# Mutating a nanobody against a UPF0147 protein

The surface this nanobody covers is mostly helical, with nonpolar side chains set among charged and polar ones and a lysine-bearing loop at one edge. It belongs to the UPF0147 protein ENV19_04520, from the TACK group. All structures and binding changes described here are a computational model's predictions, not experimental observations.

Target sequence: MSKTTRKKDLENEEKIVRAIEMLSFVVNDVTTPRNIRNSIKEVINNLSKKNTTPGIRAAAAINVLDEISQDPNLSTISRTRIWSSLTLLEDIKD

Starting nanobody: QVQLVESGGGLVQAGGSLRLSCAASGSIDDVIMQGWYRQAPGKQRELVAAILESGTEIYADSVKGRFTLSRDNAKNTVYLQMNSLKPEDTAVYYCNVIGFTAYWGQGTQVTVSS

Folding the sequences together gives this model.
Amino acid sequence: MSKTTRKKDLENEEKIVRAIEMLSFVVNDVTTPRNIRNSIKEVINNLSKKNTTPGIRAAAAINVLDEISQDPNLSTISRTRIWSSLTLLEDIKD
Amino acid sequence: QVQLVESGGGLVQAGGSLRLSCAASGSIDDVIMQGWYRQAPGKQRELVAAILESGTEIYADSVKGRFTLSRDNAKNTVYLQMNSLKPEDTAVYYCNVIGFTAYWGQGTQVTVSS
Repeated sequence: MSKTTRKKDLENEEKIVRAIEMLSFVVNDVTTPRNIRNSIKEVINNLSKKNTTPGIRAAAAINVLDEISQDPNLSTISRTRIWSSLTLLEDIKD
Repeated sequence: QVQLVESGGGLVQAGGSLRLSCAASGSIDDVIMQGWYRQAPGKQRELVAAILESGTEIYADSVKGRFTLSRDNAKNTVYLQMNSLKPEDTAVYYCNVIGFTAYWGQGTQVTVSS
């Protein structure tokens, strides 16, 4: 239904906003390796665009974040924040 | 270092209005998202409203239709117009700006009396 689709779009963007907030704490954490911080910054930047649907942007982010979440050089707190952001993004349905 | 300063909080009766301001003390590079969050005593901080660099505006369901974001880029300031205020809107309101790093203000108290 058309009004459900519009509400769904806003619900998806809210999940994106929450994911961006969570990822920003990892970017700000100086204990996170610089290459990882730069990769997450790129993920945040792409999530904030409006060039594709929330689902497409989330799928791209998930691919990158899933790989990053397995990096042994992440602190426990940063890994948890990435997992929390993945949970939000994986719940996005176009 | 860039600092965010919130202002415009205070005490207001239910049904009233307040306008919050969030001013940056200098330029913030590559702004990706700007927003407002709030935290009531004993509760977790929650998203109130945010604007992405795309121009997309997001509002929490609890404030939708009552609160409005706006920006004045010339003043490096983001506003939150809060109308039809309810006692449950009582909280400390924080602004944030996410760019190369994330910045948070110290918060401004909003108290809505019944």

Numbering runs sequentially along each chain, not by an antibody scheme. The nanobody's CDR1 and CDR2 loops and part of its framework gather around target Val17, while CDR3 reaches target Ile20, Ser24 and Asn28. Each design adds one nanobody mutation to the working design, the best so far, and is compared with it.

## Leu52 to Ile

Leu52, in CDR2, rests against target Val17. With isoleucine, the modelled interaction gets much weaker. Ile52 only grazes target Glu13, Val17 and Ser48, and salt bridges disappear from binder Arg45 to target Glu21 and from binder Glu53 to target Lys49. Branching closer to the backbone probably spoils the fit.

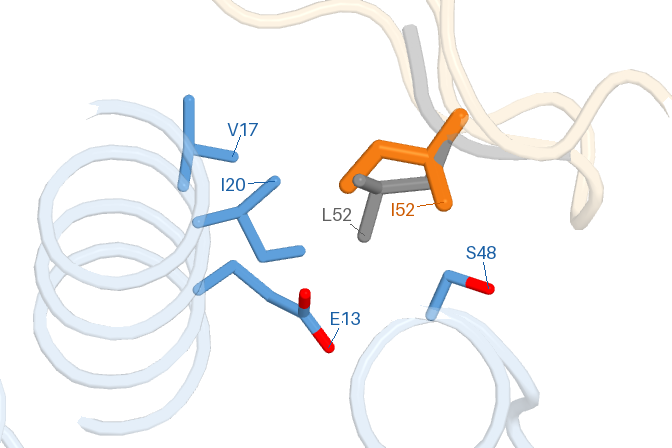
Leu52 to Ile beside target Glu13, Val17, Ile20 and Ser48, with the old side chain gray, the new one orange and target residues blue. These views use one predicted model apiece and draw its polar contacts as dashes; some don't hold up in repeat predictions, and the text doesn't count them.

## Phe100 to Glu

Phe100, in CDR3, lightly brushes target Val27 and Lys41. Glutamate leaves predicted affinity essentially unchanged and is not kept. It touches the same residues just as faintly, so it may be too peripheral to profit from the lysine's opposite charge.

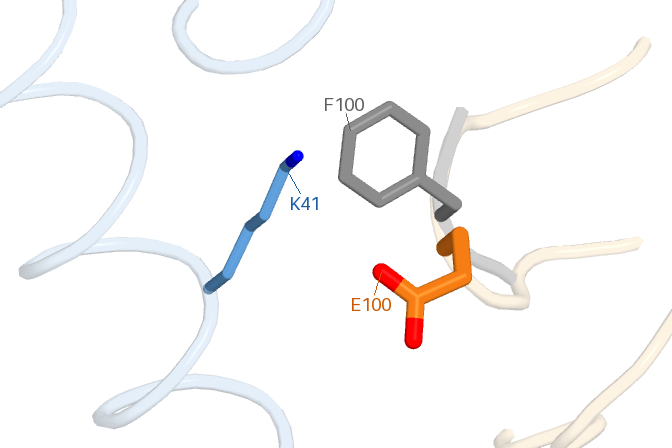
Phe100 to Glu near target Lys41.

## Glu53 to Tyr

Glu53, in CDR2, lies against target Ser48 and Lys49, hydrogen bonding to the first and forming a salt bridge with the second. The tyrosine design is far less likely to bind, by the model, which finds no reliable placement for it. A bulky, neutral ring presumably cannot replace the carboxylate's pairing with lysine.

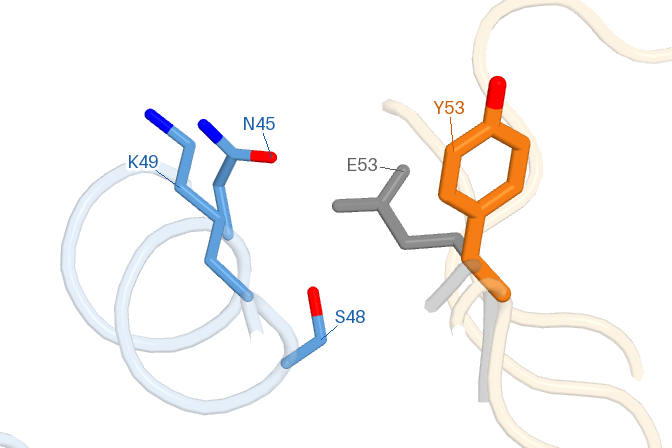
Glu53 to Tyr with target Asn45, Ser48 and Lys49.

## Ile58 to Trp

Ile58, in CDR2, sits against target Leu10, Glu13, Glu14 and Val17. Tryptophan is expected to reduce affinity sharply. No dependable complex emerges, and the large indole may simply not fit against the helix.

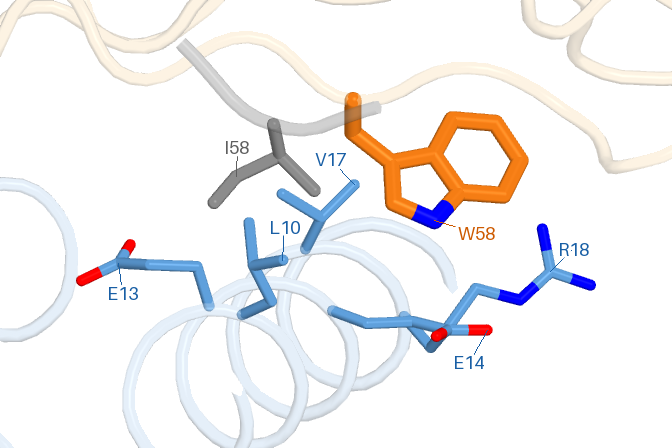
Ile58 to Trp with target Leu10, Glu13, Glu14, Val17 and Arg18.

## Ile58 to Gln

Glutamine now replaces the same isoleucine on the target's Leu10 to Val17 stretch. The modelled interaction weakens greatly, and the binding arrangement is uncertain. A longer, polar side chain is probably a poor partner for Val17.

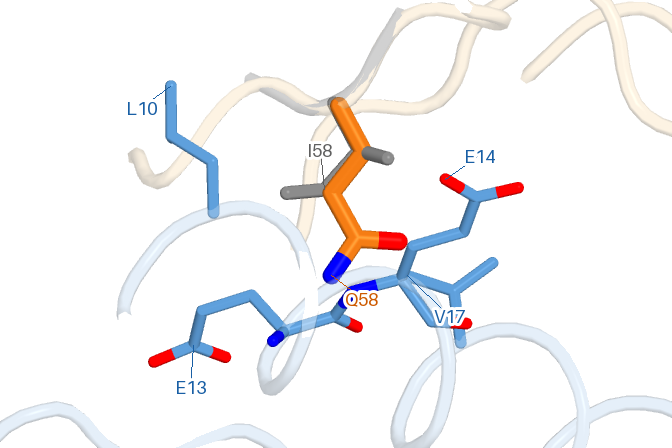
Ile58 to Gln, overlaid on the working design's pose, with target Leu10, Glu13, Glu14 and Val17.

## Gly99 to Leu

Gly99, in CDR3, has no lasting contact with the target. Leucine makes the design much less likely to bind, by the model, and leaves it without a convincing pose. Contacts do not explain this, though the loop may need glycine's small size or backbone freedom.

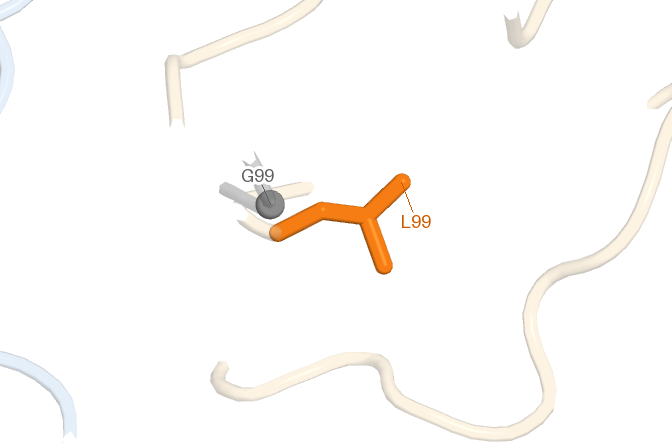
Gly99 to Leu, with no target residue near enough to draw.

## Met33 to Leu

Met33, in CDR1, nestles against target Val17 and Ile20. Leucine is expected to reduce affinity. It keeps Val17 but loses Ile20, and the salt bridge from binder Arg45 to target Glu21 goes too. Methionine's long, flexible chain seems to suit this patch better.

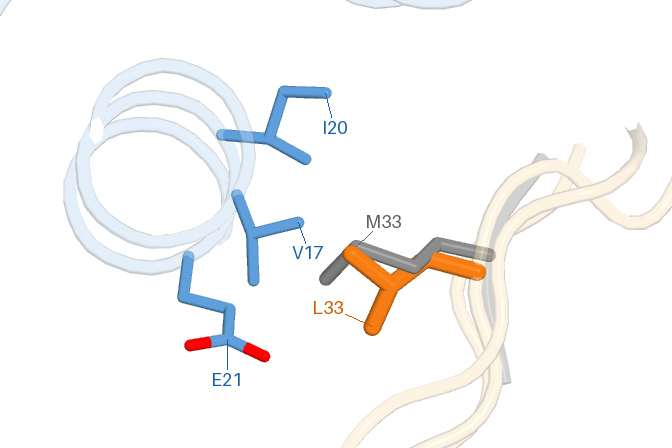
Met33 to Leu with target Val17, Ile20 and Glu21.

## Ile58 to His

Histidine takes the place of Ile58, which touches target Leu10, Glu13, Glu14 and Val17. The modelled interaction becomes far weaker, with no trustworthy pose. A polar ring may be wrong here in both shape and chemistry.

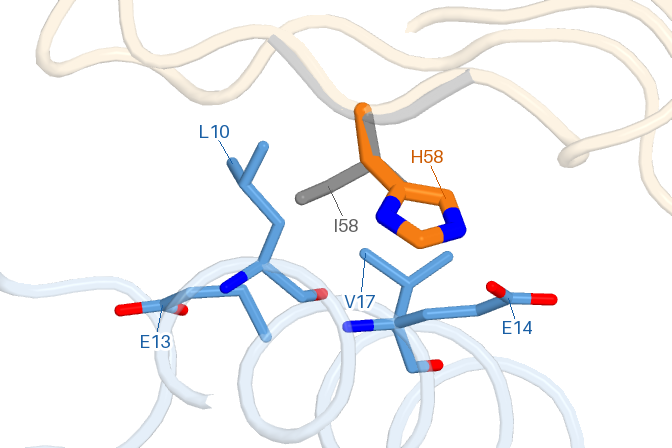
Ile58 to His, overlaid on the working design's pose, with target Leu10, Glu13, Glu14 and Val17.

## Thr56 to Ile

Thr56, in CDR2, leans on target Glu13. With isoleucine, the design is about as likely to bind, by the model, so threonine stays. Ile56 makes the same contact, suggesting that the hydroxyl is dispensable when a compact, branched shape remains.

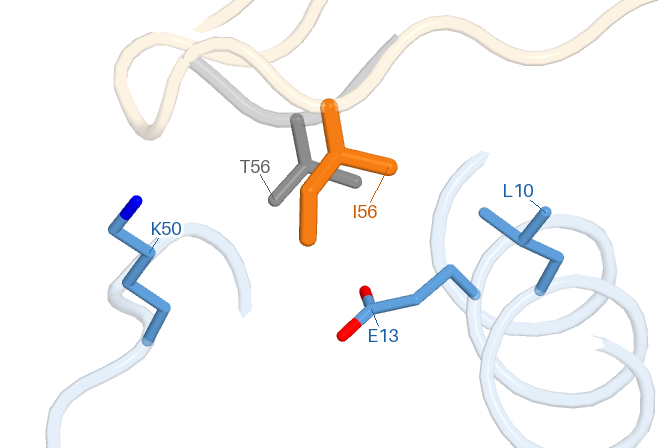
Thr56 to Ile with target Leu10, Glu13 and Lys50.

## Thr56 to Arg

Arginine replaces the threonine beside target Glu13. This mutation is expected to reduce affinity greatly, and the model cannot place the nanobody with confidence. Arginine could in principle pair with glutamate, but its length, or the positive charge of nearby target Lys50 and Arg57, may work against it.

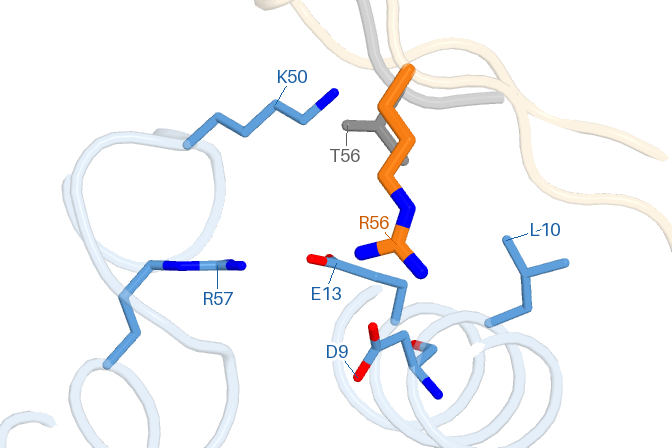
Thr56 to Arg, overlaid on the working design's pose, with target Asp9, Leu10, Glu13, Lys50 and Arg57.

## Ile58 to Val

Valine shortens Ile58 by one carbon where it meets target Leu10, Glu13, Glu14 and Val17. The modelled interaction gets stronger, and this becomes the working design. Val58 gives up Leu10 but holds the others. Given the results for tryptophan, glutamine and histidine, this looks like a tight space best filled by a small, nonpolar side chain.

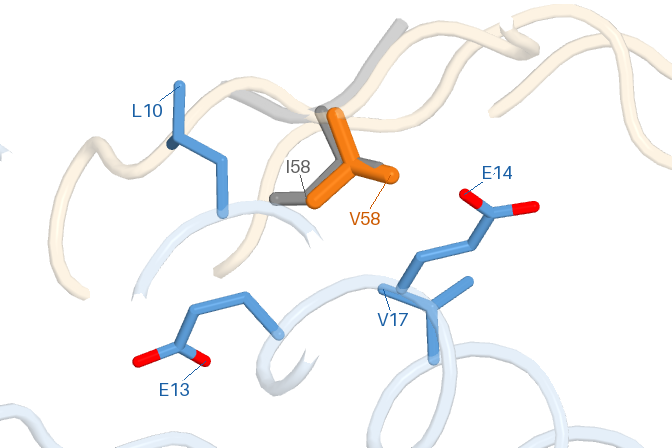
Ile58 to Val with target Leu10, Glu13, Glu14 and Val17.

## Leu52 to Ser

With Val58 in place, serine replaces the leucine that contacts target Val17. The design is far less likely to bind, by the model, and no settled pose appears. Small, polar serine probably leaves a gap in the nonpolar packing.

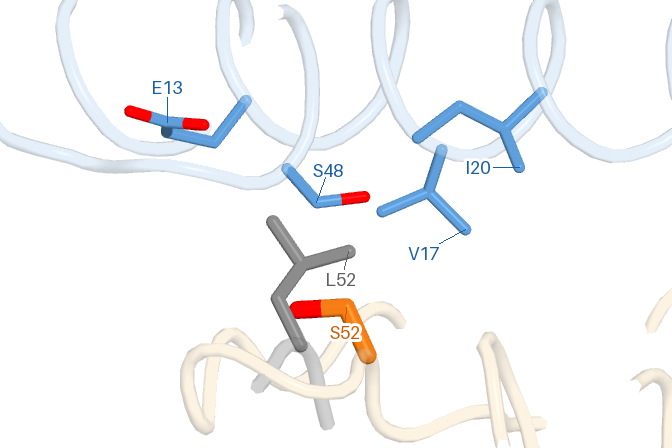
Leu52 to Ser with target Glu13, Val17, Ile20 and Ser48.

## Leu52 to Ile, alongside Val58

Isoleucine is tried again at Leu52, against target Val17, now in the Val58 background. The modelled interaction gets much weaker. Ile52 once more only skims target Glu13, Val17 and Ser48, which suggests that leucine's shape matters as well as its hydrophobicity.

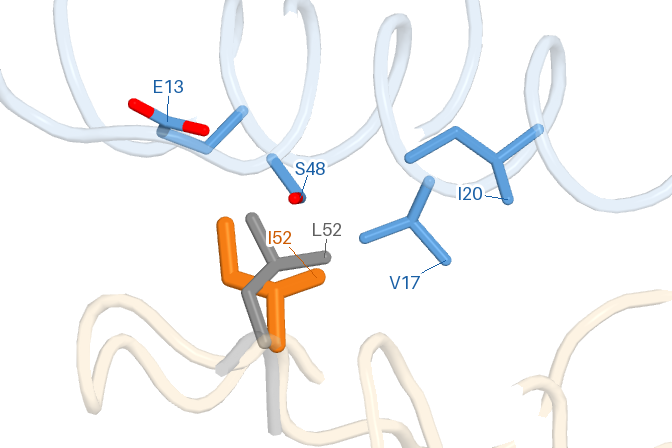
Leu52 to Ile in the Val58 design, with target Glu13, Val17, Ile20 and Ser48.

## Met33 to Ile

Isoleucine replaces Met33 on target Val17 and Ile20. The design is less likely to bind, by the model. Both contacts survive, but binder Ile32 loses target Asn45 and binder Ala50 loses target Val17. As with leucine, a branched side chain may disturb how the neighbours sit.

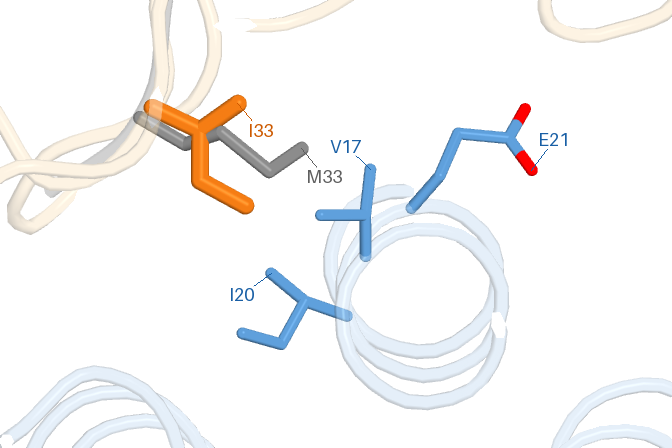
Met33 to Ile with target Val17, Ile20 and Glu21.

## Ser54 to Asn

Ser54, in CDR2, touches Lys50 in the target's loop. Asparagine is expected to reduce affinity. It retains that contact and adds a hydrogen bond to the backbone of target Ser48, so the contacts do not account for the decline. An extra hydrogen bond is not automatically a gain.

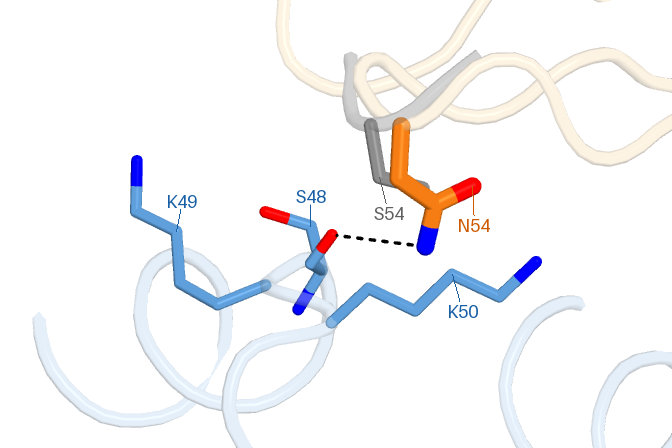
Ser54 to Asn with target Ser48, Lys49 and Lys50.

## Glu57 to Trp

Glu57, in CDR2, makes only glancing contact with target Leu10. With tryptophan, the modelled interaction is far weaker. The contact remains equally faint and offers no explanation, although the ring might alter the loop's shape.

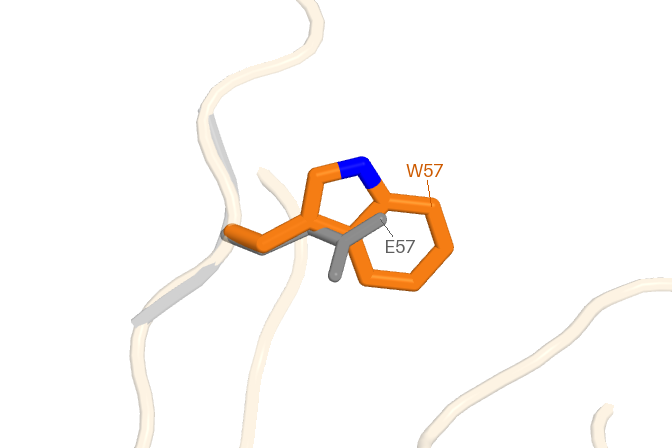
Glu57 to Trp, with no target residue near enough to draw.

## Ile32 to His

Ile32, in CDR1, lies on target Ile44 and Asn45. Histidine is expected to enhance affinity, and it joins Val58 in the working design. His32 keeps both contacts and also reaches target Ser48, forming a hydrogen bond. Its ring probably suits this mixed surface because it can both pack and engage a polar group.

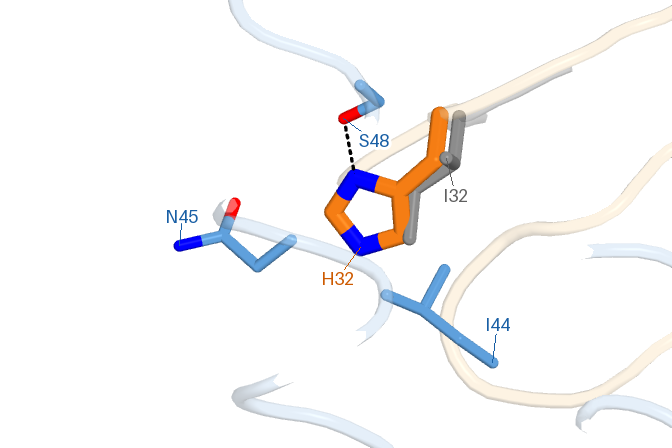
Ile32 to His with target Ile44, Asn45 and Ser48.

## Leu52 to Gln

In the working design, Leu52 contacts target Val17 and Ser48. Glutamine makes the nanobody much less likely to bind, by the model. Gln52 retains only Val17, and binder His32 and Glu53 both lose their hydrogen bonds to target Ser48. A new hydrogen bond from binder Thr101 to target Asn28 does not compensate. Leucine probably helps position its neighbours around Ser48.

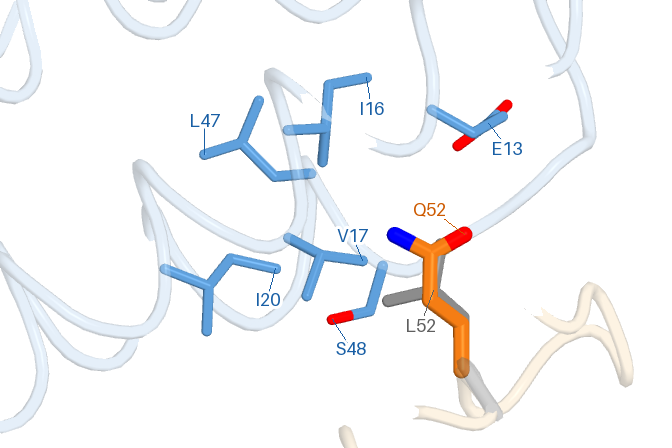
Leu52 to Gln with target Glu13, Ile16, Val17, Ile20, Leu47 and Ser48.

## The resulting nanobody

The best design carries Ile58 to Val and Ile32 to His. By the model, it is far more likely to bind than the starting nanobody, and its interface is predicted with confidence.

Final nanobody: QVQLVESGGGLVQAGGSLRLSCAASGSIDDVHMQGWYRQAPGKQRELVAAILESGTEVYADSVKGRFTLSRDNAKNTVYLQMNSLKPEDTAVYYCNVIGFTAYWGQGTQVTVSS

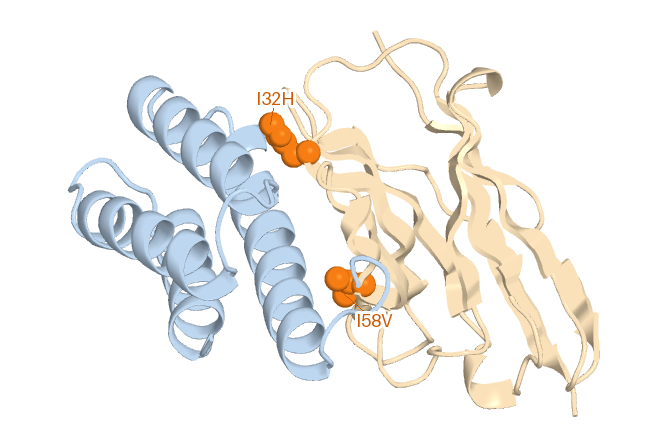
The final complex, with the target pale blue, the nanobody pale orange and the mutated side chains as orange spheres.

## What this target wants from a binder

The predictions favor closely fitted nonpolar side chains around target Val17 and Ile20: flexible methionine at binder position 33, leucine at 52 and small valine at 58. Binder Leu47, Ala50 and Ile98 complete this packing.

Around that core, they favor polar partners, with binder His32 and Glu53 hydrogen bonding to target Ser48 and Glu53 pairing with target Lys49. The final model also retains contacts at positions never mutated here: binder Arg45 pairs with target Glu21, Trp104 rests on target Phe25, and the Ala102 backbone hydrogen bonds to target Asn28.

On the binder, the predictions argue against bulky or polar residues at 58, branched replacements at 33, and even a conservative swap at 52. They also disfavor tyrosine at 53, asparagine at 54 and arginine at 56. Positions with little target contact are not necessarily free to change: position 100 tolerates glutamate in the model, but Gly99 and Glu57 are best left as they are.